# Substitutions in a minibinder against HypA

The target is the hydrogenase maturation factor HypA from Eubacteriales, and the binder is a 93-residue miniprotein. All structures here are predictions, and every effect on binding is computed from them rather than measured.

Target sequence: MHELSIVYELYRTVTQLAAEAGLHRVEAVRLQVGELSGVEGPYLRECWNAVVRDTPLRSTRLELEHLPAIAMCAHCAHLYAHLACARTCPRCGSHDHLILSGRQFLIDRIEGY

Starting design: QRRRRLNFLAFFDIDEDGNLIPYGALELDDDDSPEERREKIREFLRRFGIDDEDEAIEEYREVRRETGGQLPDSDSGFIQFALERALELRRRQ

Predicted complex (target, then binder):
């Protein structure tokens, strides 16, 4: 369900950005998918294929890249892989943290002509 | 027709219901000069209260060093890091 509504917004955004840039055809779109975003890449791709089938983007390649979750300990400033360390600072054991990367979802490339 | 590549086009948060919430867009073109690219990034970051690009880039580099390069080594990697950090600090007060 979430991936389907995400795809509808992606379709709208890609179409708008391509039009503003004067692209006649969109050949590829690359996404960065945050590890903490809750988005499952394989399901997102299935939803994309279904939504764009009868649209001008039907042949557009969707490229998905992983964006890791990185935390900084709020107690000792140690940097660590948030999920790999079970959301816990491996240096001091604190659960208090800042997320520095991995919540977001972004379109970071559109290719076309 | 010449193929074009547009970079760093749209940034989204995801709310608790799984909906995309757009909060920024930046277009970087392969035809941009290095100076044009830097100015676009600087101006974009300023819209989010990030006025000291040198501080942001130093933090990004430190995170990459300390995590063995887990963050992408690219303009998009830097920009998303800078924005996520700024949003996270605002979230925590």
């Amino acid at each position: 369900m979430h991936e389907l509504s995400i795809v509808y917004e992606l379709y709208r955004t890609v179409t708008q950005l391509a039009a503003e840039a004067g692209l006649h055809r969109v050949e590829a779109v690359r996404l960065q998918v945050g590890e903490l975003s809750g988005v499952e890449g394989p399901y997102l791709r299935e939803c994309w294929n279904a939504v764009v089938r009868d649209t001008p983007l039907r042949s557009t390649r969707l490229e998905l890249e992983h964006l890791p979750a990185i935390a900084m300990c709020a107690h000792c400033a140690h940097l660590y892989a948030h999920l790999a360390c079970a959301r816990t600072c491996p240096r001091c054991g604190s659960h208090d943290h800042l997320i520095l990367s991995g919540r977001q979802f972004l379109i970071d490339r559109i290719e076309g002509y | 027709q010449r193929r074009r590549r547009l970079n760093f086009l749209a940034f989204f948060d995801i709310d608790e219901d799984g909906n995309l919430i757009p909060y920024g867009a930046l277009e970087l073109d392969d035809d941009d000069s290095p100076e044009e690219r830097r100015e676009k990034i600087r101006e974009f970051l300023r819209r989010f209260g990030i006025d000291d690009e040198d501080e942001a880039i130093e933090e990004y580099r430190e995170v990459r060093r300390e995590t063995g390069g887990q963050l992408p080594d690219s303009d998009s990697g830097f920009i998303q890091f800078a924005l996520e950090r700024a949003l996270e600090l605002r979230r925590r007060q």

In the starting model, the binder's first two strands pair through backbone hydrogen bonds with the target's last strand, from Phe105 to Gly112. The binder's third helix lies along target residues 96 to 104, and its second helix rests on target Ile70 and Leu79. Each step changes the parent sequence, meaning the best design so far, and is compared with it. Residues belong to the binder unless marked as the target's.

Step 1. The substitutions are Phe11 to His and Tyr23 to Ile. Phe11 packs against target Leu106, and Tyr23 touches and hydrogen bonds to target Gln104. The pair is predicted to destabilize the complex, so the parent stays. His11 still meets the leucine, but Ile23 has no lasting contact. Either a more polar ring against a hydrophobic partner or the loss of reach at position 23 could be responsible.

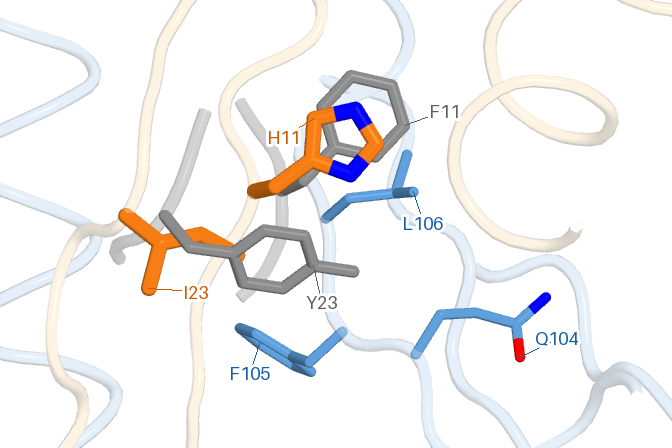
Phe11 to His and Tyr23 to Ile near target Gln104, Phe105 and Leu106, with old side chains in gray, new ones in orange and target residues in blue. Here and below, any dashes link polar atoms that lie close in one sampled model; the text goes by what most predictions agree on, which may be fewer bonds.

Step 2. Arg2, which only grazes target Gly112 and Tyr113, becomes Phe. Arg92, which forms a salt bridge with target Asp96, bonds to the backbone of target His97 and lies on target Leu98, becomes Lys. Predicted stability is about the same, and neither is kept. Phe2 remains peripheral, while Lys92 keeps all but the salt bridge, which suggests that this charge pair matters little.

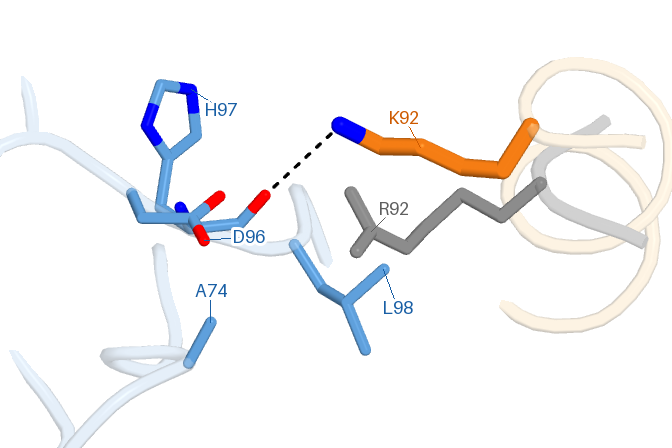
Arg92 to Lys beside target Asp96, His97 and Leu98.

Step 3. Phe12 changes to Tyr and Ala25 to Arg. Phe12 sits against target Thr13, Phe105 and Ile107, whereas Ala25 has no regular partner. Together they are expected to help, and this design becomes the parent. Tyr12 keeps the packing on target Phe105 and Ile107 and adds a hydrogen bond to target Thr13. Arg25 reaches target Glu20 to form a salt bridge. Either new polar contact could account for the gain.

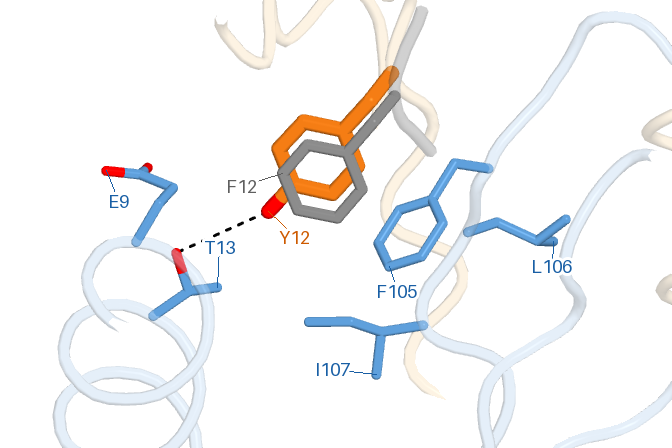
Phe12 to Tyr among target Thr13, Phe105 and Ile107.

Step 4. Next come Leu20 to Lys and Glu84 to Pro. Leu20 packs on target Ile6, Glu9 and Phe105. Glu84 lies along target residues 100 to 104, bonding to the backbone of target Gly102 and Arg103. The change is expected to hurt severely and is discarded. Lys20 hardly reaches target Glu9, and Pro84 touches only target Ser101. Two anchors are probably lost at once, and proline may also distort the binder's helix.

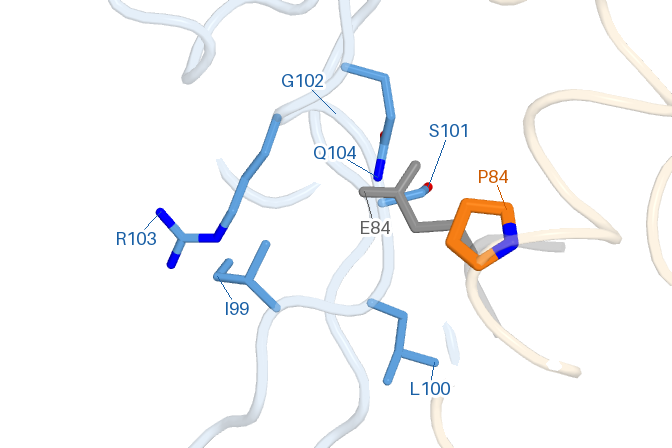
Glu84 to Pro beside target residues Ile99 to Gln104.

Step 5. This step combines Tyr12 to Arg with Arg92 to Lys. Tyr12 contacts target Thr13, Phe105 and Ile107, and in this parent Arg92 simply rests on target Leu98. The result is a predicted destabilization, and the parent stands. Arg12 merely brushes target Arg103, and strand pairing loosens, although Lys92 gains a salt bridge with target Asp96. Since Lys92 was tolerated in step 2, replacing the ring at position 12 with a charge is the likelier cause.

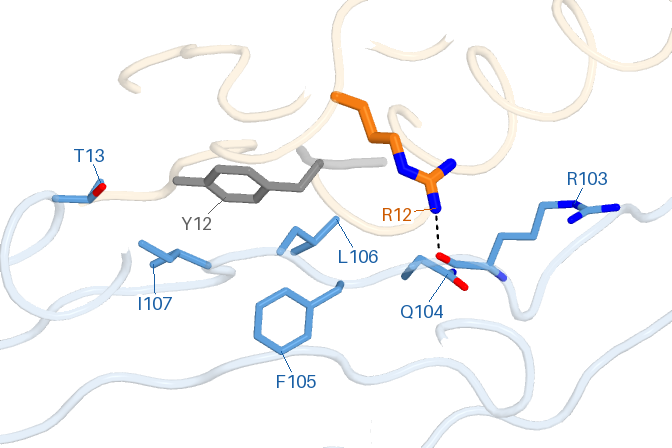
Tyr12 to Arg near target Thr13, Arg103, Phe105 and Ile107.

Step 6. The only substitution is Tyr23 to Phe, which removes the hydroxyl from a ring that hydrogen bonds to target Gln104. It is predicted to make little difference and is not adopted. Phe23 scarcely touches the glutamine, so that bond appears dispensable. In hindsight, step 1 may have suffered from His11 or from losing the ring at position 23.

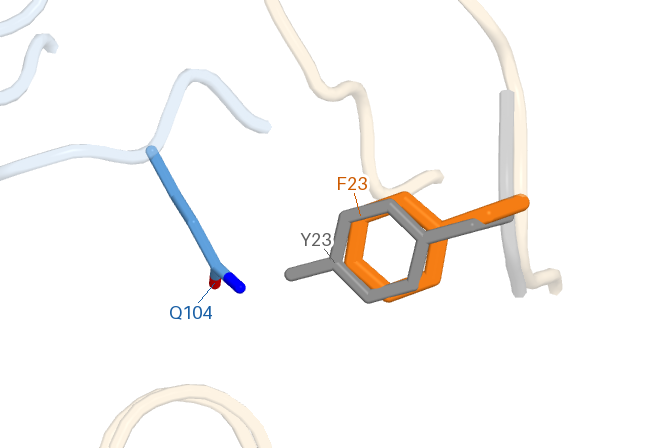
Tyr23 to Phe next to target Gln104.

Step 7. Ile14, which packs on target Ser37, becomes Thr, and Arg91, which sits near the like charge of target Arg103, becomes Trp. The two are expected to hurt and are dropped. Neither new side chain holds a contact with the target. Any relief from charge repulsion seems outweighed, perhaps by the lost packing of the isoleucine.

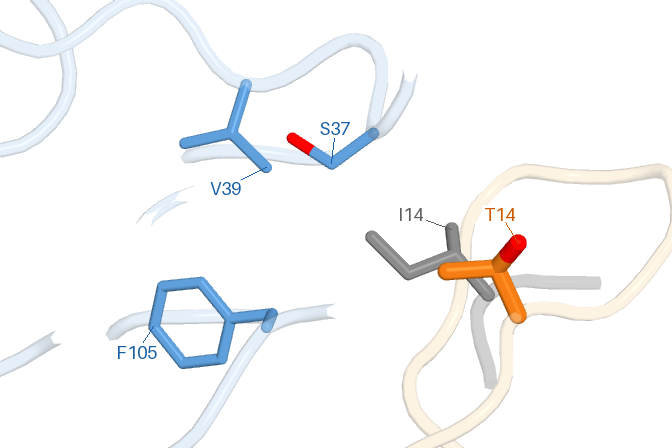
Ile14 to Thr near target Ser37, Val39 and Phe105.

Step 8. Here Arg4 goes to Ile and Gln80 to Leu. Arg4 bonds to the backbone of target Ala21 and touches target Leu23, while Gln80 touches target Leu67 and bonds to target Ser101. The prediction is a less stable complex, leaving the parent in place. Ile4 keeps the leucine contact and its strand pairing, and Leu80 shifts to target Gln104. Both positions give up a side-chain hydrogen bond, which may explain the cost.

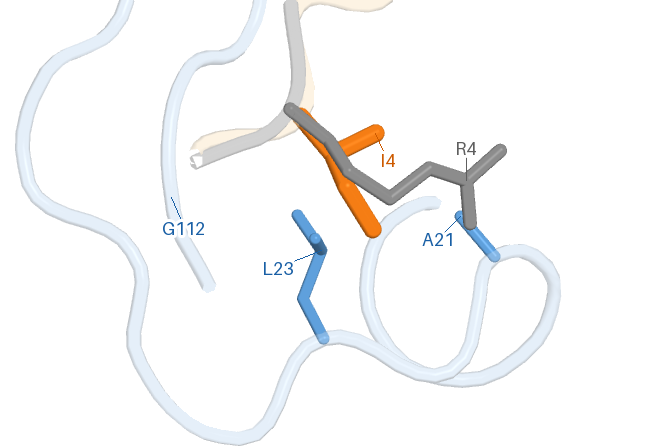
Arg4 to Ile beside target Ala21, Leu23 and Gly112.

Step 9. Tyr12, hydrogen bonded to target Thr13, returns to Phe, and Leu89, at the fringe of target Leu98, also becomes Phe. The expected effect is neutral, so the parent is retained. Phe12 still packs on target Phe105 and Ile107, and Phe89 finds no stable partner. The ring at position 12 seems more important than its hydroxyl, which hints that Arg25 contributed much of the gain in step 3.

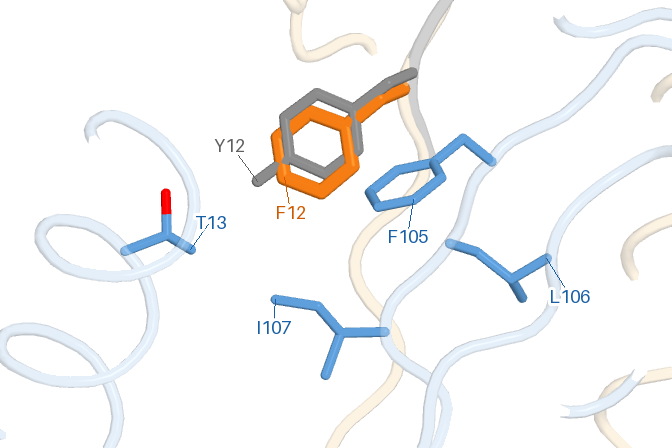
Tyr12 to Phe among target Thr13, Phe105 and Ile107.

Step 10. Methionine replaces both Ile14 and Glu88. Ile14 rests on target Ser37. Glu88 packs on target Leu98 and Ile99, bonds to the latter's backbone and pairs with target Arg103. These substitutions are predicted to destabilize the complex and are set aside. Met14 moves to target His2, and Met88 lies on target Met72 and Leu98. The Arg25 salt bridge also disappears as the pose shifts. The new packing apparently cannot make up for the lost polar contacts.

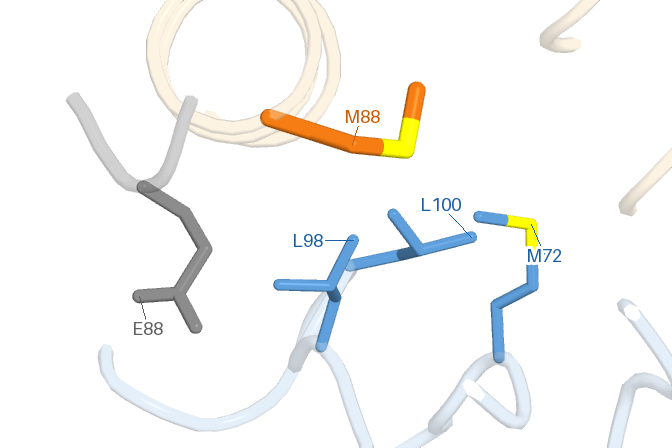
Glu88 to Met near target Met72, Leu98 and Leu100, with the old binder laid onto the new pose.

Step 11. Leu6 to Ile is paired with Gln80 to Leu. Leu6 packs on target Ala21 and Leu23, and Gln80 contacts target Leu67 and Ser101. This combination is expected to hurt, and the parent carries on. Ile6 keeps the same partners, but Leu80 cannot bond to the serine, and Ser76 loses a bond to target Gln32. Leu80 is shared with step 8, making it the main suspect, though it is never tested alone.

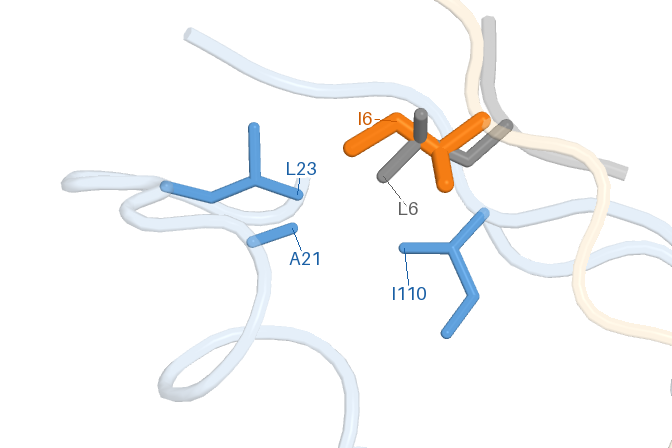
Leu6 to Ile beside target Ala21, Leu23 and Ile110.

Step 12. Leu89, in marginal contact with target Leu98, becomes Trp. The complex is predicted to be about as stable as before, and the substitution is not retained. The larger ring does pack on that leucine, but extra contact at this edge seems to be worth little.

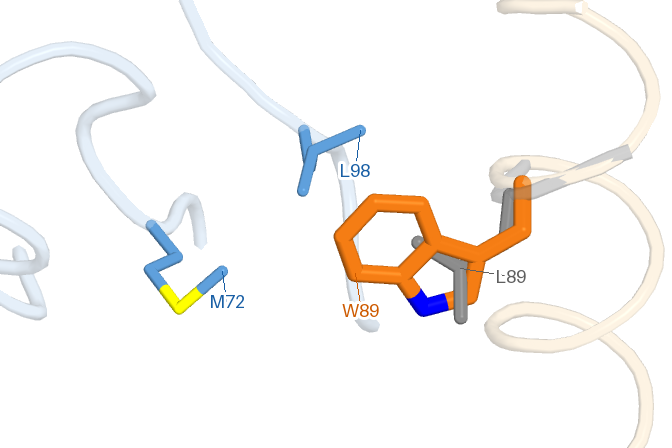
Leu89 to Trp near target Met72 and Leu98.

Step 13. Leu6 changes to Trp and Phe8 to Pro. Leu6 touches target Ala21 and Leu23, and Phe8 touches target Leu17, Ala21 and Ile110. The pair is predicted to stabilize the complex and enters the parent sequence. Trp6 now spans all four of those residues, while Pro8 packs on target Leu17, Arg109 and Ile110. Between them, Asn7 gains hydrogen bonds to target Asp108. The small, rigid proline may make room for the indole and position Asn7, though the two effects cannot be separated.

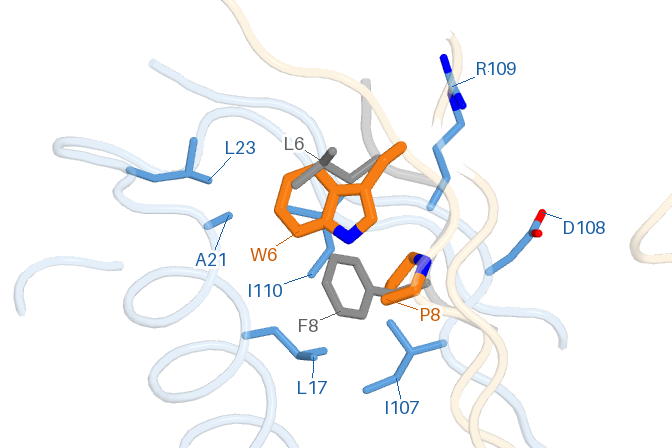
Leu6 to Trp and Phe8 to Pro against target Leu17, Ala21, Leu23, Arg109 and Ile110.

Step 14. Ala10, which packs on target Ile107 and pairs with its backbone, becomes Val. This is expected to help, and Val10 is carried forward. Its direct partner is unchanged, so the contacts explain the gain only in part, although Leu20 now also reaches target Leu10. Valine favors strand geometry and may fill the space beside target Ile107 more snugly.

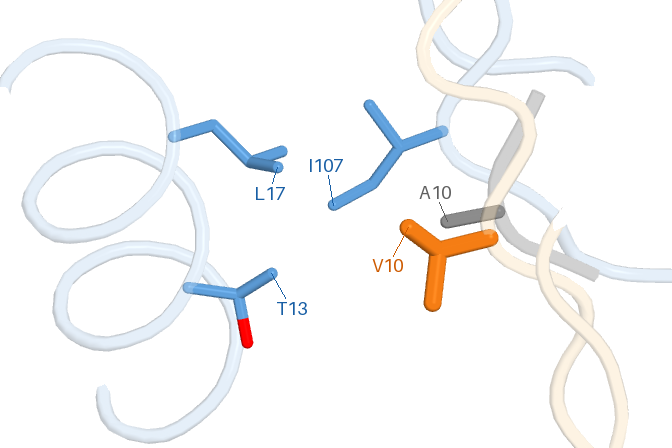
Ala10 to Val near target Thr13, Leu17 and Ile107.

Step 15. The substitutions are Arg5 to Glu and Asn7 to Leu. Arg5 lies against target Glu111, and Asn7 hydrogen bonds to target Asp108 and Arg109. Destabilization is predicted, so the parent is unchanged. Glu5 pairs with target Arg109 but sits near the like charge of target Glu111, and Asp30 loses its own bridge to that arginine. Leu7 forms none of the asparagine's bonds, plausibly a large part of the cost.

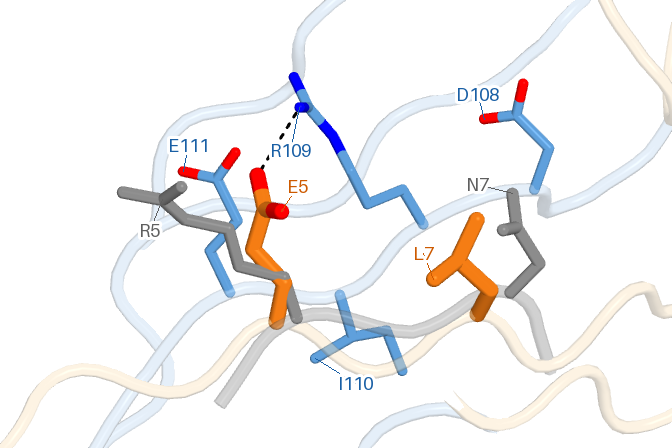
Arg5 to Glu and Asn7 to Leu along target Asp108 to Glu111.

Step 16. Arg5, resting on target Glu111, becomes Gly, and Trp6, covering target Leu17, Ala21, Leu23 and Ile110, becomes Phe. No appreciable change is expected, and neither is adopted. Gly5 makes almost no contact, while Phe6 keeps every partner except target Leu23, which Arg4 picks up. A smaller aromatic ring seems sufficient at position 6, and the Arg5 side chain looks expendable.

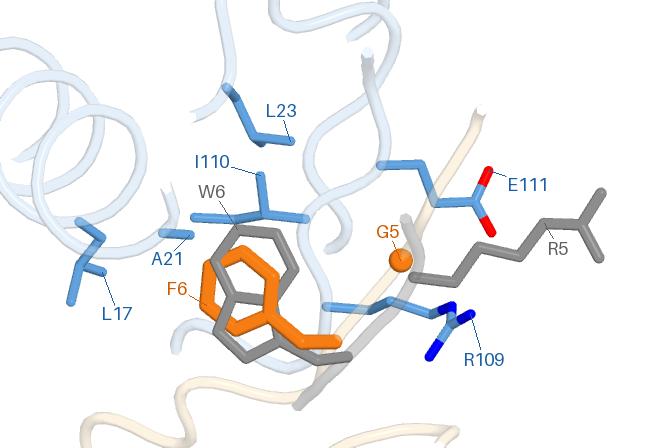
Trp6 to Phe and Arg5 to Gly near target Leu17, Ala21, Leu23, Ile110 and Glu111.

Step 17. Tyr12 goes to Trp and Arg92 to Asn. Tyr12 contacts target Thr13, Phe105 and Ile107, and Arg92 engages target Asp96, His97 and Leu98. The pair is expected to hurt and is left out. Trp12 touches more of the target, including Leu10, but loses the hydrogen bond to target Thr13, and Leu20 loses its contact with that leucine. Asn92 keeps only target Leu98. Crowding by the indole, the shorter reach of Asn92, or both may be to blame.

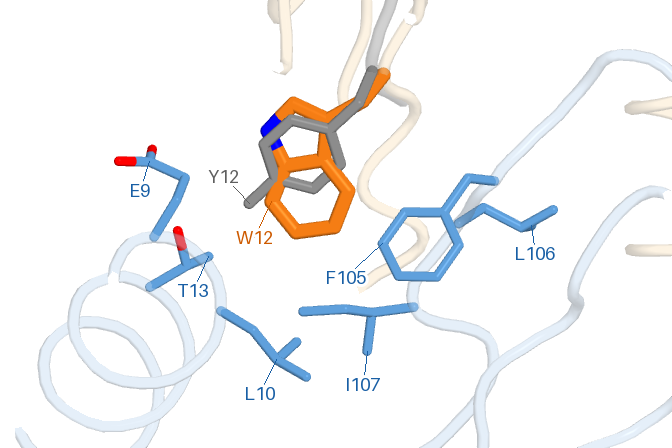
Tyr12 to Trp among target Leu10, Thr13, Phe105, Leu106 and Ile107.

Step 18. Leu9, which packs on target Asp108, becomes Ala, and Pro72, which packs on target Glu65 and Leu67, becomes Gly. This is predicted to destabilize the complex greatly, and the parent remains. Both smaller residues nearly lose touch with the target, and the bond from Asn7 to the target Asp108 side chain disappears. Lost packing and a more flexible loop probably add together.

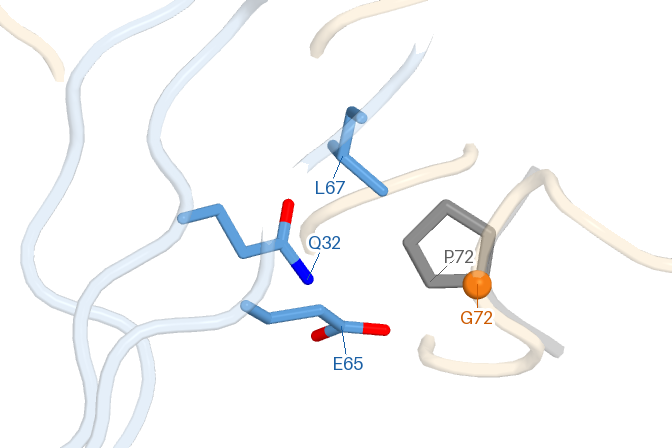
Pro72 to Gly near target Gln32, Glu65 and Leu67.

Step 19. Arg2, on the outskirts of target Gly112 and Tyr113, becomes Met, and Leu9, against target Asp108, becomes Arg. The change is expected to hurt badly and is not kept. Met2 stays peripheral. Arg9 forms a salt bridge with the aspartate, but Asn7 loses its bonds to the same residue. As position 2 tolerated a change in step 2, Arg9 is the probable cause, showing how a new salt bridge can come at the expense of existing bonds.

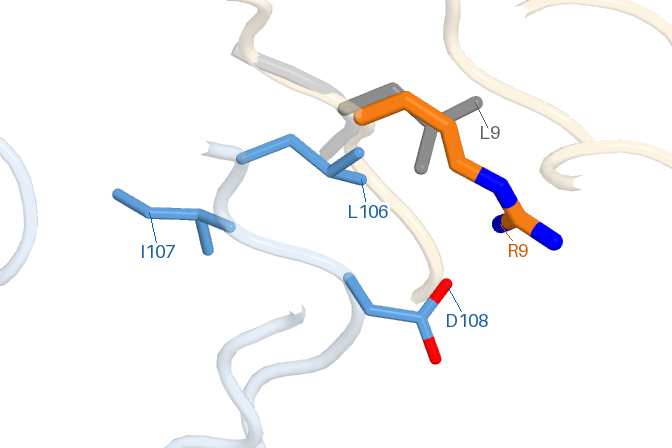
Leu9 to Arg beside target Leu106, Ile107 and Asp108.

The best design overall comes from step 14. It carries Leu6 to Trp, Phe8 to Pro, Ala10 to Val, Phe12 to Tyr and Ala25 to Arg. Its interface is modelled with confidence, and it is predicted to form a far more stable complex than the starting design.

Final design: QRRRRWNPLVFYDIDEDGNLIPYGRLELDDDDSPEERREKIREFLRRFGIDDEDEAIEEYREVRRETGGQLPDSDSGFIQFALERALELRRRQ

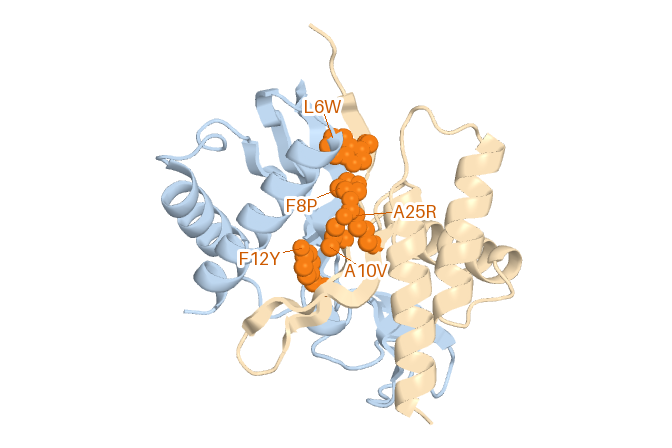
The final complex, with the target in pale blue, the binder in pale orange and side chains that differ from the start as orange spheres.

The predictions favor a binder that pairs with the target's last strand and covers the hydrophobic surface beside it. That means Trp or Phe at position 6, alongside Pro8, over target Leu17, Ala21 and Ile110. It also means Val10 on target Ile107, Tyr or Phe at position 12 on target Phe105, and hydrophobic residues kept at positions 9, 11, 14 and 20. Around this core, the favored designs have Asn7 bonding to target Asp108 and Arg109, Arg25 facing target Glu20, and Pro72 on target Leu67. Gln80, Glu84 and Glu88 supply polar side chains along target residues 98 to 104.

The predictions argue against charges at positions 9, 12 and 20, proline within the third helix, shrinking Leu9 and Pro72, and trading hydrogen-bonding side chains at positions 7, 80 and 88 for hydrophobic ones, although each of these was tried only in a pair. Changes at positions 2 and 89, or to the Tyr23 hydroxyl, appear to offer little.